# Reading a nanobody interface on a cupin domain

The surface this nanobody covers is a patch of strands and neighbouring loops, mixing aromatic, polar and charged side chains. It belongs to a cupin domain protein from Pseudomonadota.

Target: MQALKKVILFTDTDGRARFRDEEVPLTEGTPQSRLSALMAASACQLRQSPVGFRSTFHCTGNPQWLFVLGGQMEIFLQDGSSRTFGPGEFFYSADTLPEGATFDATVHGHWSRQVGPDPLVTLFVRD

Starting nanobody: DVQLVESGGGLVQPGGSLRLSCAASGDLLRFGKLGWYRQAPGKQRELVATITGRGRTKYADSVKGRFTISRDNAKNTVYLQMNSLRPEDTAVYYCNAKEWLQDEIPKDYWGQGTLVTVSS

Predicted structure:
């Protein structure tokens, strides 16, 4: 089966951010140019983060794709576990604050940092 | 900083229609979710309608089928078309925009409100 791995950062039922893996099927196109179904988006945005960049715990305001174009990004969860993404890798973040909730940095969200010697370059594609 | 200015409120008879506008001082693409809320005297502010960047809409049950939210990104304006108005729709209507920056907690912006009065 032709598919790409889609890493998803999501808000679990207990309010905590977690990762899961899904597949993006490549069911369209030709053997030389296999394509996923079209995916709608609202806007995209580029970001460069300096060496040493580090965020605080937060949720994303809108579900979005994150594509690492340069450098490396490490995403941390509340339990201290993490995943790292380098150039050419991507994930989808649906780790949003539950409707009606007040942000609680001991329960909600994730944080990220730039790792390695190069600045982090990210393309965000918002749903 | 972002400014939201509502207009279009007024006095209308039951069964009538009004169209509210909310002009934003910045690019609407900054906001993942735009919406209208209302607050009647003595009540808490309640959600009326929201619209996302991709155009997905959500409505309070009390207004479904009567109200329509829309956005015009070129004019940086969000609208609320209100049809078949009822006395219980009387409230101050507020525009809301939810901005989120990468790596930060989302920020809400609110307009000053526009009064809608539905009475015969």
């Amino acid at each position: 089966m032709q598919a790409l791995k889609k890493v998803i950062l999501f808000t679990d039922t207990d309010g905590r951010a977690r990762f899961r893996d899904e597949e993006v099927p490549l069911t369209e196109g030709t053997p030389q140019s296999r394509l996923s179904a079209l995916m709608a988006a609202s806007a995209c945005q580029l970001r460069q983060s300096p060496v040493g960049f580090r965020s605080t715990f937060h949720c994303t305001g809108n579900p979005q794709w994150l594509f690492v174009l340069g450098g490396q990004m490490e995403i941390f969860l509340q339990d201290g576990s993490s995943r790292t993404f380098g150039p050419g890798e991507f994930f989808y973040s649906a780790d949003t604050l539950p409707e009606g909730a007040t942000f609680d940095a001991t329960v909600h969200g994730h944080w990220s940092r730039q790792v390695g010697p190069d600045p982090l370059v990210t393309l965000f594609v918002r749903d | 900083d972002v400014q939201l200015v509502e207009s279009g409120g007024g006095l209308v008879q039951p069964g009538g229609s009004l169209r509210l506008s909310c002009a934003a001082s910045g690019d609407l693409l900054r906001f993942g979710k735009l919406g209208w809320y209302r607050q009647a005297p003595g009540k808490q502010r309640e959600l009326v309608a929201t619209i996302t960047g991709r155009g997905r809409t959500k409505y309070a049950d009390s207004v479904k089928g009567r109200f329509t939210i829309s956005r015009d990104n070129a004019k940086n304006t969000v609208y609320l078309q209100m049809n078949s108005l009822r006395p219980e729709d009387t409230a101050v209507y507020y525009c809301n925009a939810k901005e989120w920056l990468q790596d930060e907690i989302p920020k809400d912006y609110w307009g000053q409100g526009t009064l809608v009065t539905v009475s015969s």

All structures and binding effects here are computed, not measured. Numbering is sequential along each chain, with no antibody scheme. Each step is compared with the working design, the best so far. Substitutions are always in the binder, and the residues they touch are the target's.

## Step 1

CDR1's L29 grazes S42 and R126. CDR3's D103 salt-bridges R47, hydrogen-bonds to S112 and lies against F53, S55 and H58. What do L to I at position 29 and D to E at 103 do to affinity?

Prediction: They leave it about the same, and neither is kept. E103 repeats the aspartate's contacts, suggesting that either acid fits. I29 reaches A43, while binder I105 loses target F103.

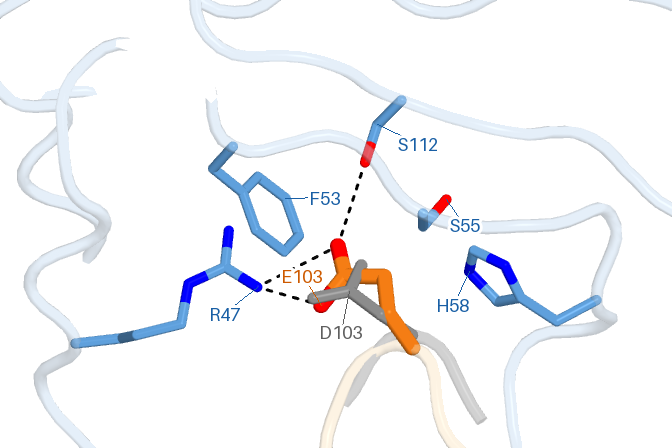
D to E at 103 near target R47, F53 and S112, with old side chains gray, new ones orange and target residues blue throughout. Throughout, dashed lines are the polar contacts of just the one model drawn; some don't hold up in repeat predictions, and the text doesn't count them.

## Step 2

D103 pairs with R47, and CDR3's P106 brushes C59 and G61. Do D to G at position 103 and P to H at 106 help or harm binding?

Prediction: They harm it. No reliable bound structure emerges. Losing the charge pair and loosening the loop are both plausible causes.

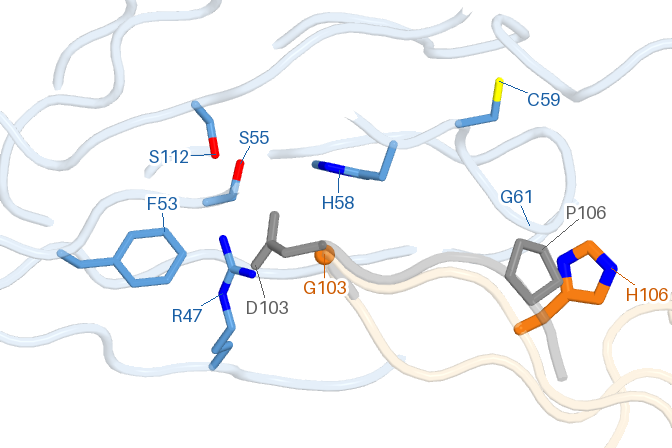
D to G at 103 and P to H at 106, near target R47, C59 and G61.

## Step 3

CDR2's R54 salt-bridges D127 and lies along A40 to S42, hydrogen-bonding to the A40 backbone. D103 pairs with R47, and I105 rests on target F103. Weaker or stronger: R to S at position 54, D to E at 103 and I to M at 105?

Prediction: Much stronger, and all three enter the working design. M105 spreads across H58, C59, L97 and F103, E103 holds R47, and S54 only skims the surface. Binder L29 gains A43, F31 bonds to R126, and Y37 replaces K58 as the partner of target E99. Methionine's flexible, nonpolar reach may explain the gain, but its effect is not isolated.

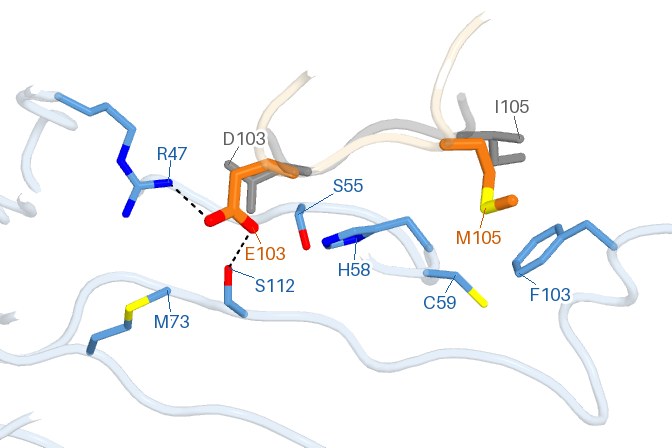
D to E at 103 and I to M at 105, near target R47, H58, C59 and F103.

## Step 4

L29 touches A43 and makes a backbone hydrogen bond to R126. CDR2's G53 grazes S42. With L to H at position 29 and G to N at 53, does the nanobody bind more tightly or more loosely?

Prediction: Far more loosely. The complex cannot be modelled with confidence. Position 53 may lack room for a side chain, or histidine may suit A43 poorly.

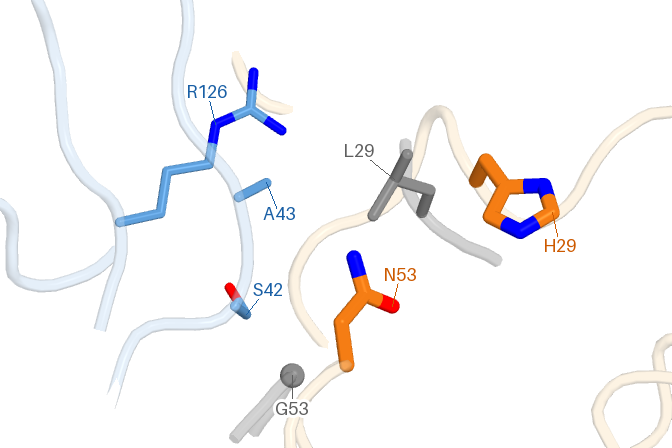
L to H at 29 and G to N at 53, near target S42, A43 and R126.

## Step 5

CDR1's F31 makes a backbone hydrogen bond to R126. CDR3's W100 covers A43, C44, Q45, F124 and R126 and hydrogen-bonds to Q64. Should we expect F to L at position 31 and W to L at 100 to leave binding intact?

Prediction: They change it for the worse. L31 loses the bond, and L100 retains only R126. Leucine probably cannot replace the broad indole ring, and new contacts from binder K33 and S54 do not compensate.

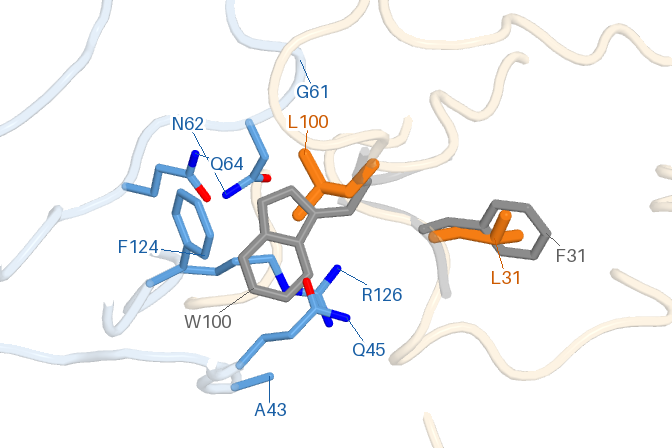
F to L at 31 and W to L at 100, near target Q64, F124 and R126.

## Step 6

G53 and S54 lightly touch the target around S42, while M105 spans H58, C59, L97 and F103. What happens to affinity with G to D at position 53, S to N at 54 and M to T at 105?

Prediction: It falls sharply, with no dependable placement of the binder. Threonine may be too short for methionine's patch, though the CDR2 substitutions could also be responsible.

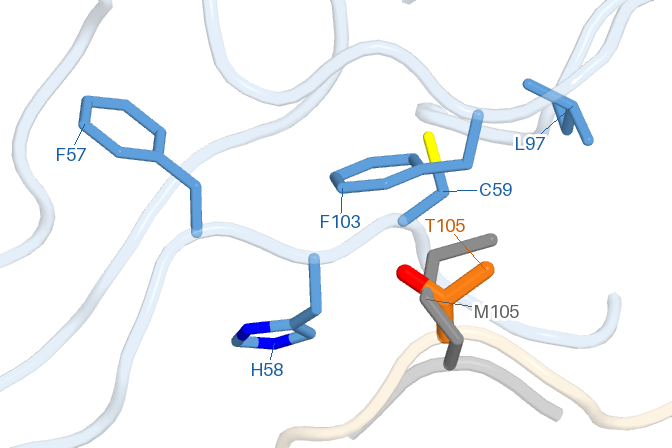
M to T at 105, near target H58, C59, L97 and F103.

## Step 7

E103 pairs with R47, and M105 covers the patch around L97. Do E to D at position 103 and M to P at 105 help or harm?

Prediction: They harm binding greatly. D103 keeps the salt bridge, but P105 merely brushes H58, and binder W100 loses A43 and C44. Since the two acids look interchangeable in step 1, proline is the likelier cause.

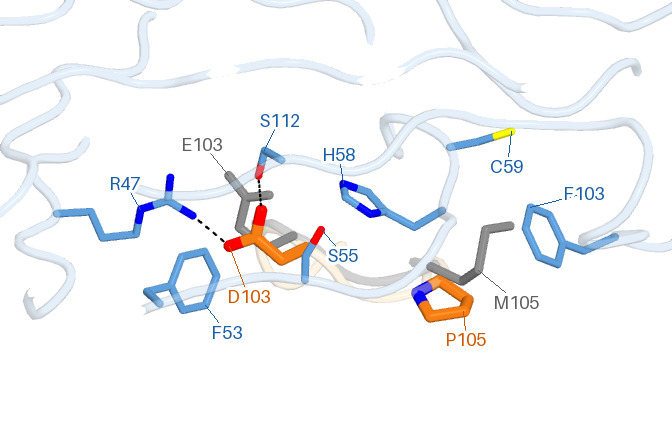
E to D at 103 and M to P at 105, near target R47, H58 and F103.

## Step 8

W100 lies across the strands around F124, and CDR3's E104 grazes H58 and C59. Weaker or stronger: W to I at position 100 with E to Y at 104?

Prediction: Much weaker. No credible complex results. Isoleucine lacks tryptophan's flat face and hydrogen-bond donor, which may matter, though tyrosine's share is unknown.

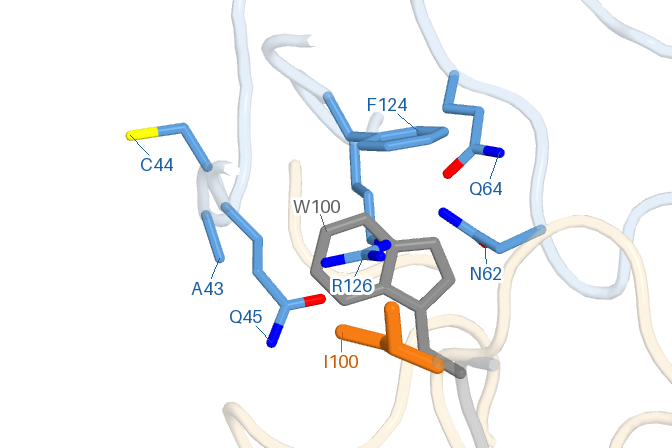
W to I at 100, near target Q45, Q64, F124 and R126.

## Step 9

CDR1's G32 skims N62 and R126, W100 rests against R126, and E104 brushes H58 and C59. Is binding tighter or looser with G to D at position 32, W to K at 100 and E to H at 104?

Prediction: Far looser, and the binding mode is uncertain. Lysine may be repelled by R126, but any of the three could contribute.

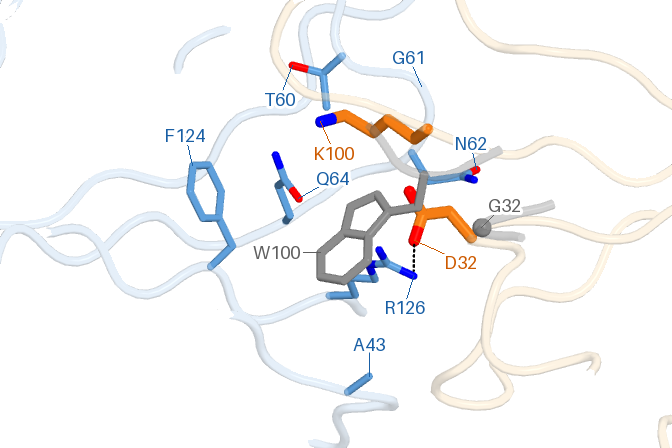
W to K at 100 and G to D at 32, near target N62, F124 and R126.

## Step 10

F31 bonds to R126 through its backbone, and P106 now rests on G61. Should F to Y at position 31 and P to A at 106 leave binding intact?

Prediction: They change it for the worse. Y31 keeps its bond, while A106 has only a faint contact with G61. Proline may supply both packing and loop stiffness, though tyrosine could also carry a cost.

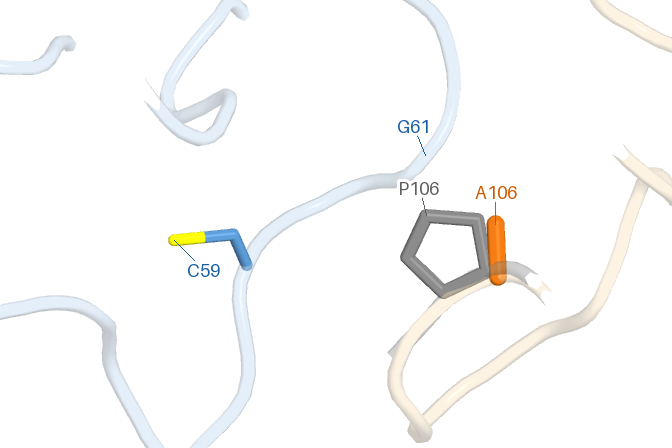
P to A at 106, near target C59 and G61.

## Step 11

L29 touches A43 and R126, G32 skims N62 and R126, and M105 reaches L97 and F103. What do L to P at position 29, G to S at 32 and M to D at 105 do to affinity?

Prediction: They reduce it greatly. The binder shifts, and none of the new residues holds a stable contact. Aspartate probably suits the largely nonpolar patch badly, and proline may distort CDR1.

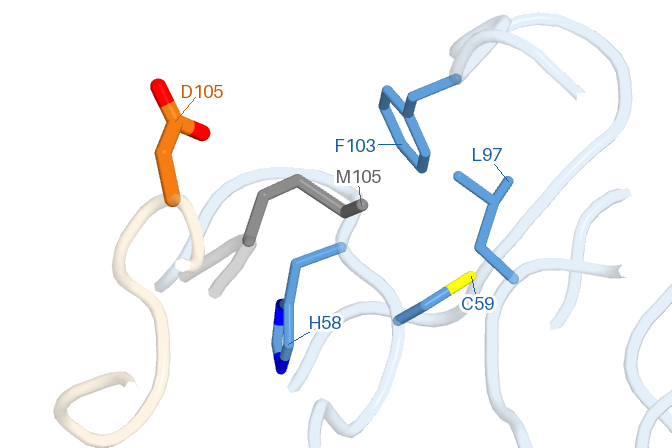
M to D at 105, near target H58, C59, L97 and F103.

## Step 12

L29 meets A43 and R126, while G53 sits near S42. Do L to I at position 29 and G to L at 53 help or harm?

Prediction: They harm binding severely, leaving no trustworthy bound model. Isoleucine appears tolerated in step 1, so suspicion falls on crowding or backbone strain at 53.

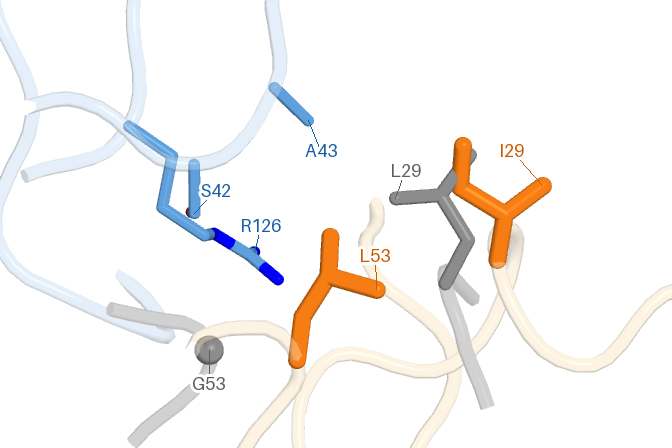
L to I at 29 and G to L at 53, near target S42, A43 and R126.

## Step 13

E103 contacts R47, F53, H58 and S112, and E104 grazes H58 and C59. Weaker or stronger: E to D at position 103 with E to Q at 104?

Prediction: Stronger, and both join the working design. D103 keeps R47 and F53, Q104 remains peripheral, and binder S54 gains A41 as L29 loses A43. These contacts do not explain the improvement; shedding a negative charge might.

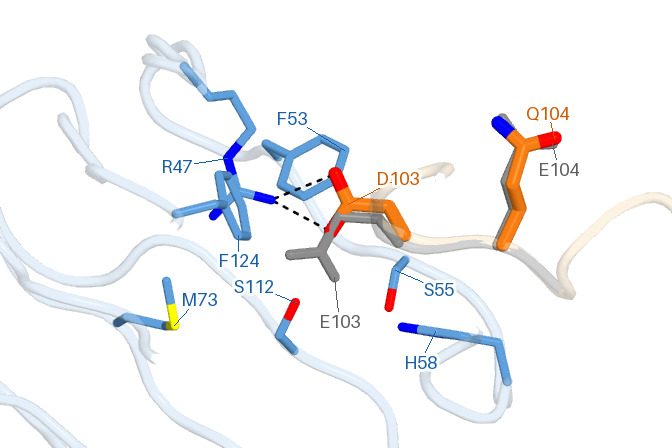
E to D at 103 and E to Q at 104, near target R47, F53 and H58.

## Step 14

CDR2's T52 brushes N62 and D127. CDR3's Q102 hydrogen-bonds to Q45 and Q64 and leans on F124. Do T to V at position 52 and Q to L at 102 tighten or loosen binding?

Prediction: They loosen it greatly. V52 only grazes N62. L102 retains F124 but loses both hydrogen bonds, probably leaving the target's two amides poorly satisfied.

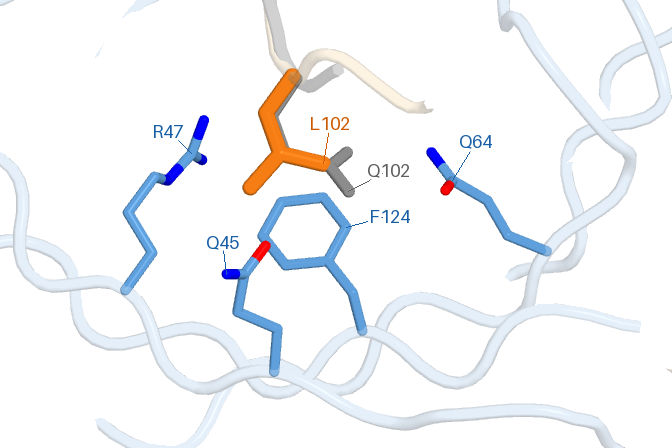
Q to L at 102, near target Q45, Q64 and F124.

## Step 15

W100 and Q102 share Q45, Q64 and F124, while D103 pairs with R47. Should we expect binding to stay intact with W to D at position 100, Q to W at 102 and D to K at 103?

Prediction: It becomes far worse, with no convincing docked structure. Lost ring packing, crowding at 102 and a positive charge facing R47 could each contribute.

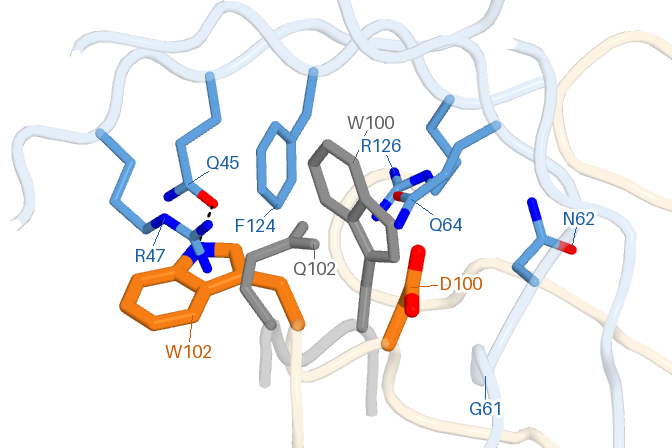
W to D at 100 and Q to W at 102, near target Q45, Q64 and F124.

## What this target wants

The best design comes from step 13 and carries R to S at 54, E to Q at 104 and I to M at 105. It is predicted to bind far better than the start, with moderate confidence in the modelled interface.

Final nanobody: DVQLVESGGGLVQPGGSLRLSCAASGDLLRFGKLGWYRQAPGKQRELVATITGSGRTKYADSVKGRFTISRDNAKNTVYLQMNSLRPEDTAVYYCNAKEWLQDQMPKDYWGQGTLVTVSS

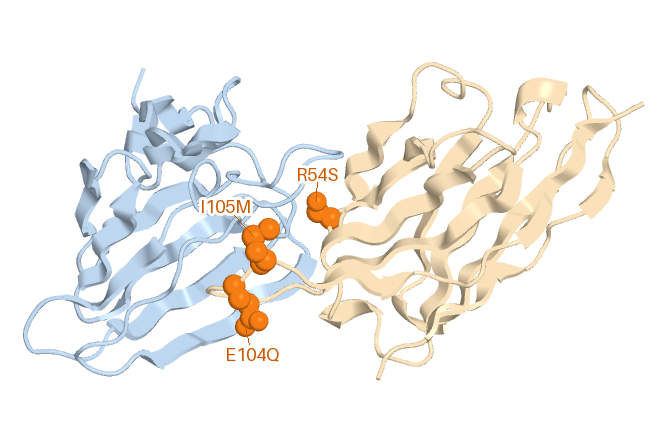
The final complex, with target pale blue, binder pale orange and side chains that differ from the start as orange spheres.

The predictions favor an interface carried by CDR3: tryptophan at 100 across the strands around target F124, a hydrogen-bonding amide at 102 for Q45 and Q64, an acid at 103 for R47, and a long nonpolar side chain at 105 for L97 and F103. Neutral glutamine at 104 and proline at 106 accompany them. Around this core, the backbones of binder L29 and F31 bond to target R126, binder Y37 bonds to E99, and binder R56 pairs with D127 beside a small S54.

They disfavor smaller residues at 100, loss of the amide at 102 or the acid at 103, short or charged residues at 105, and replacing binder G53. Every step combines substitutions, so these preferences remain inferences.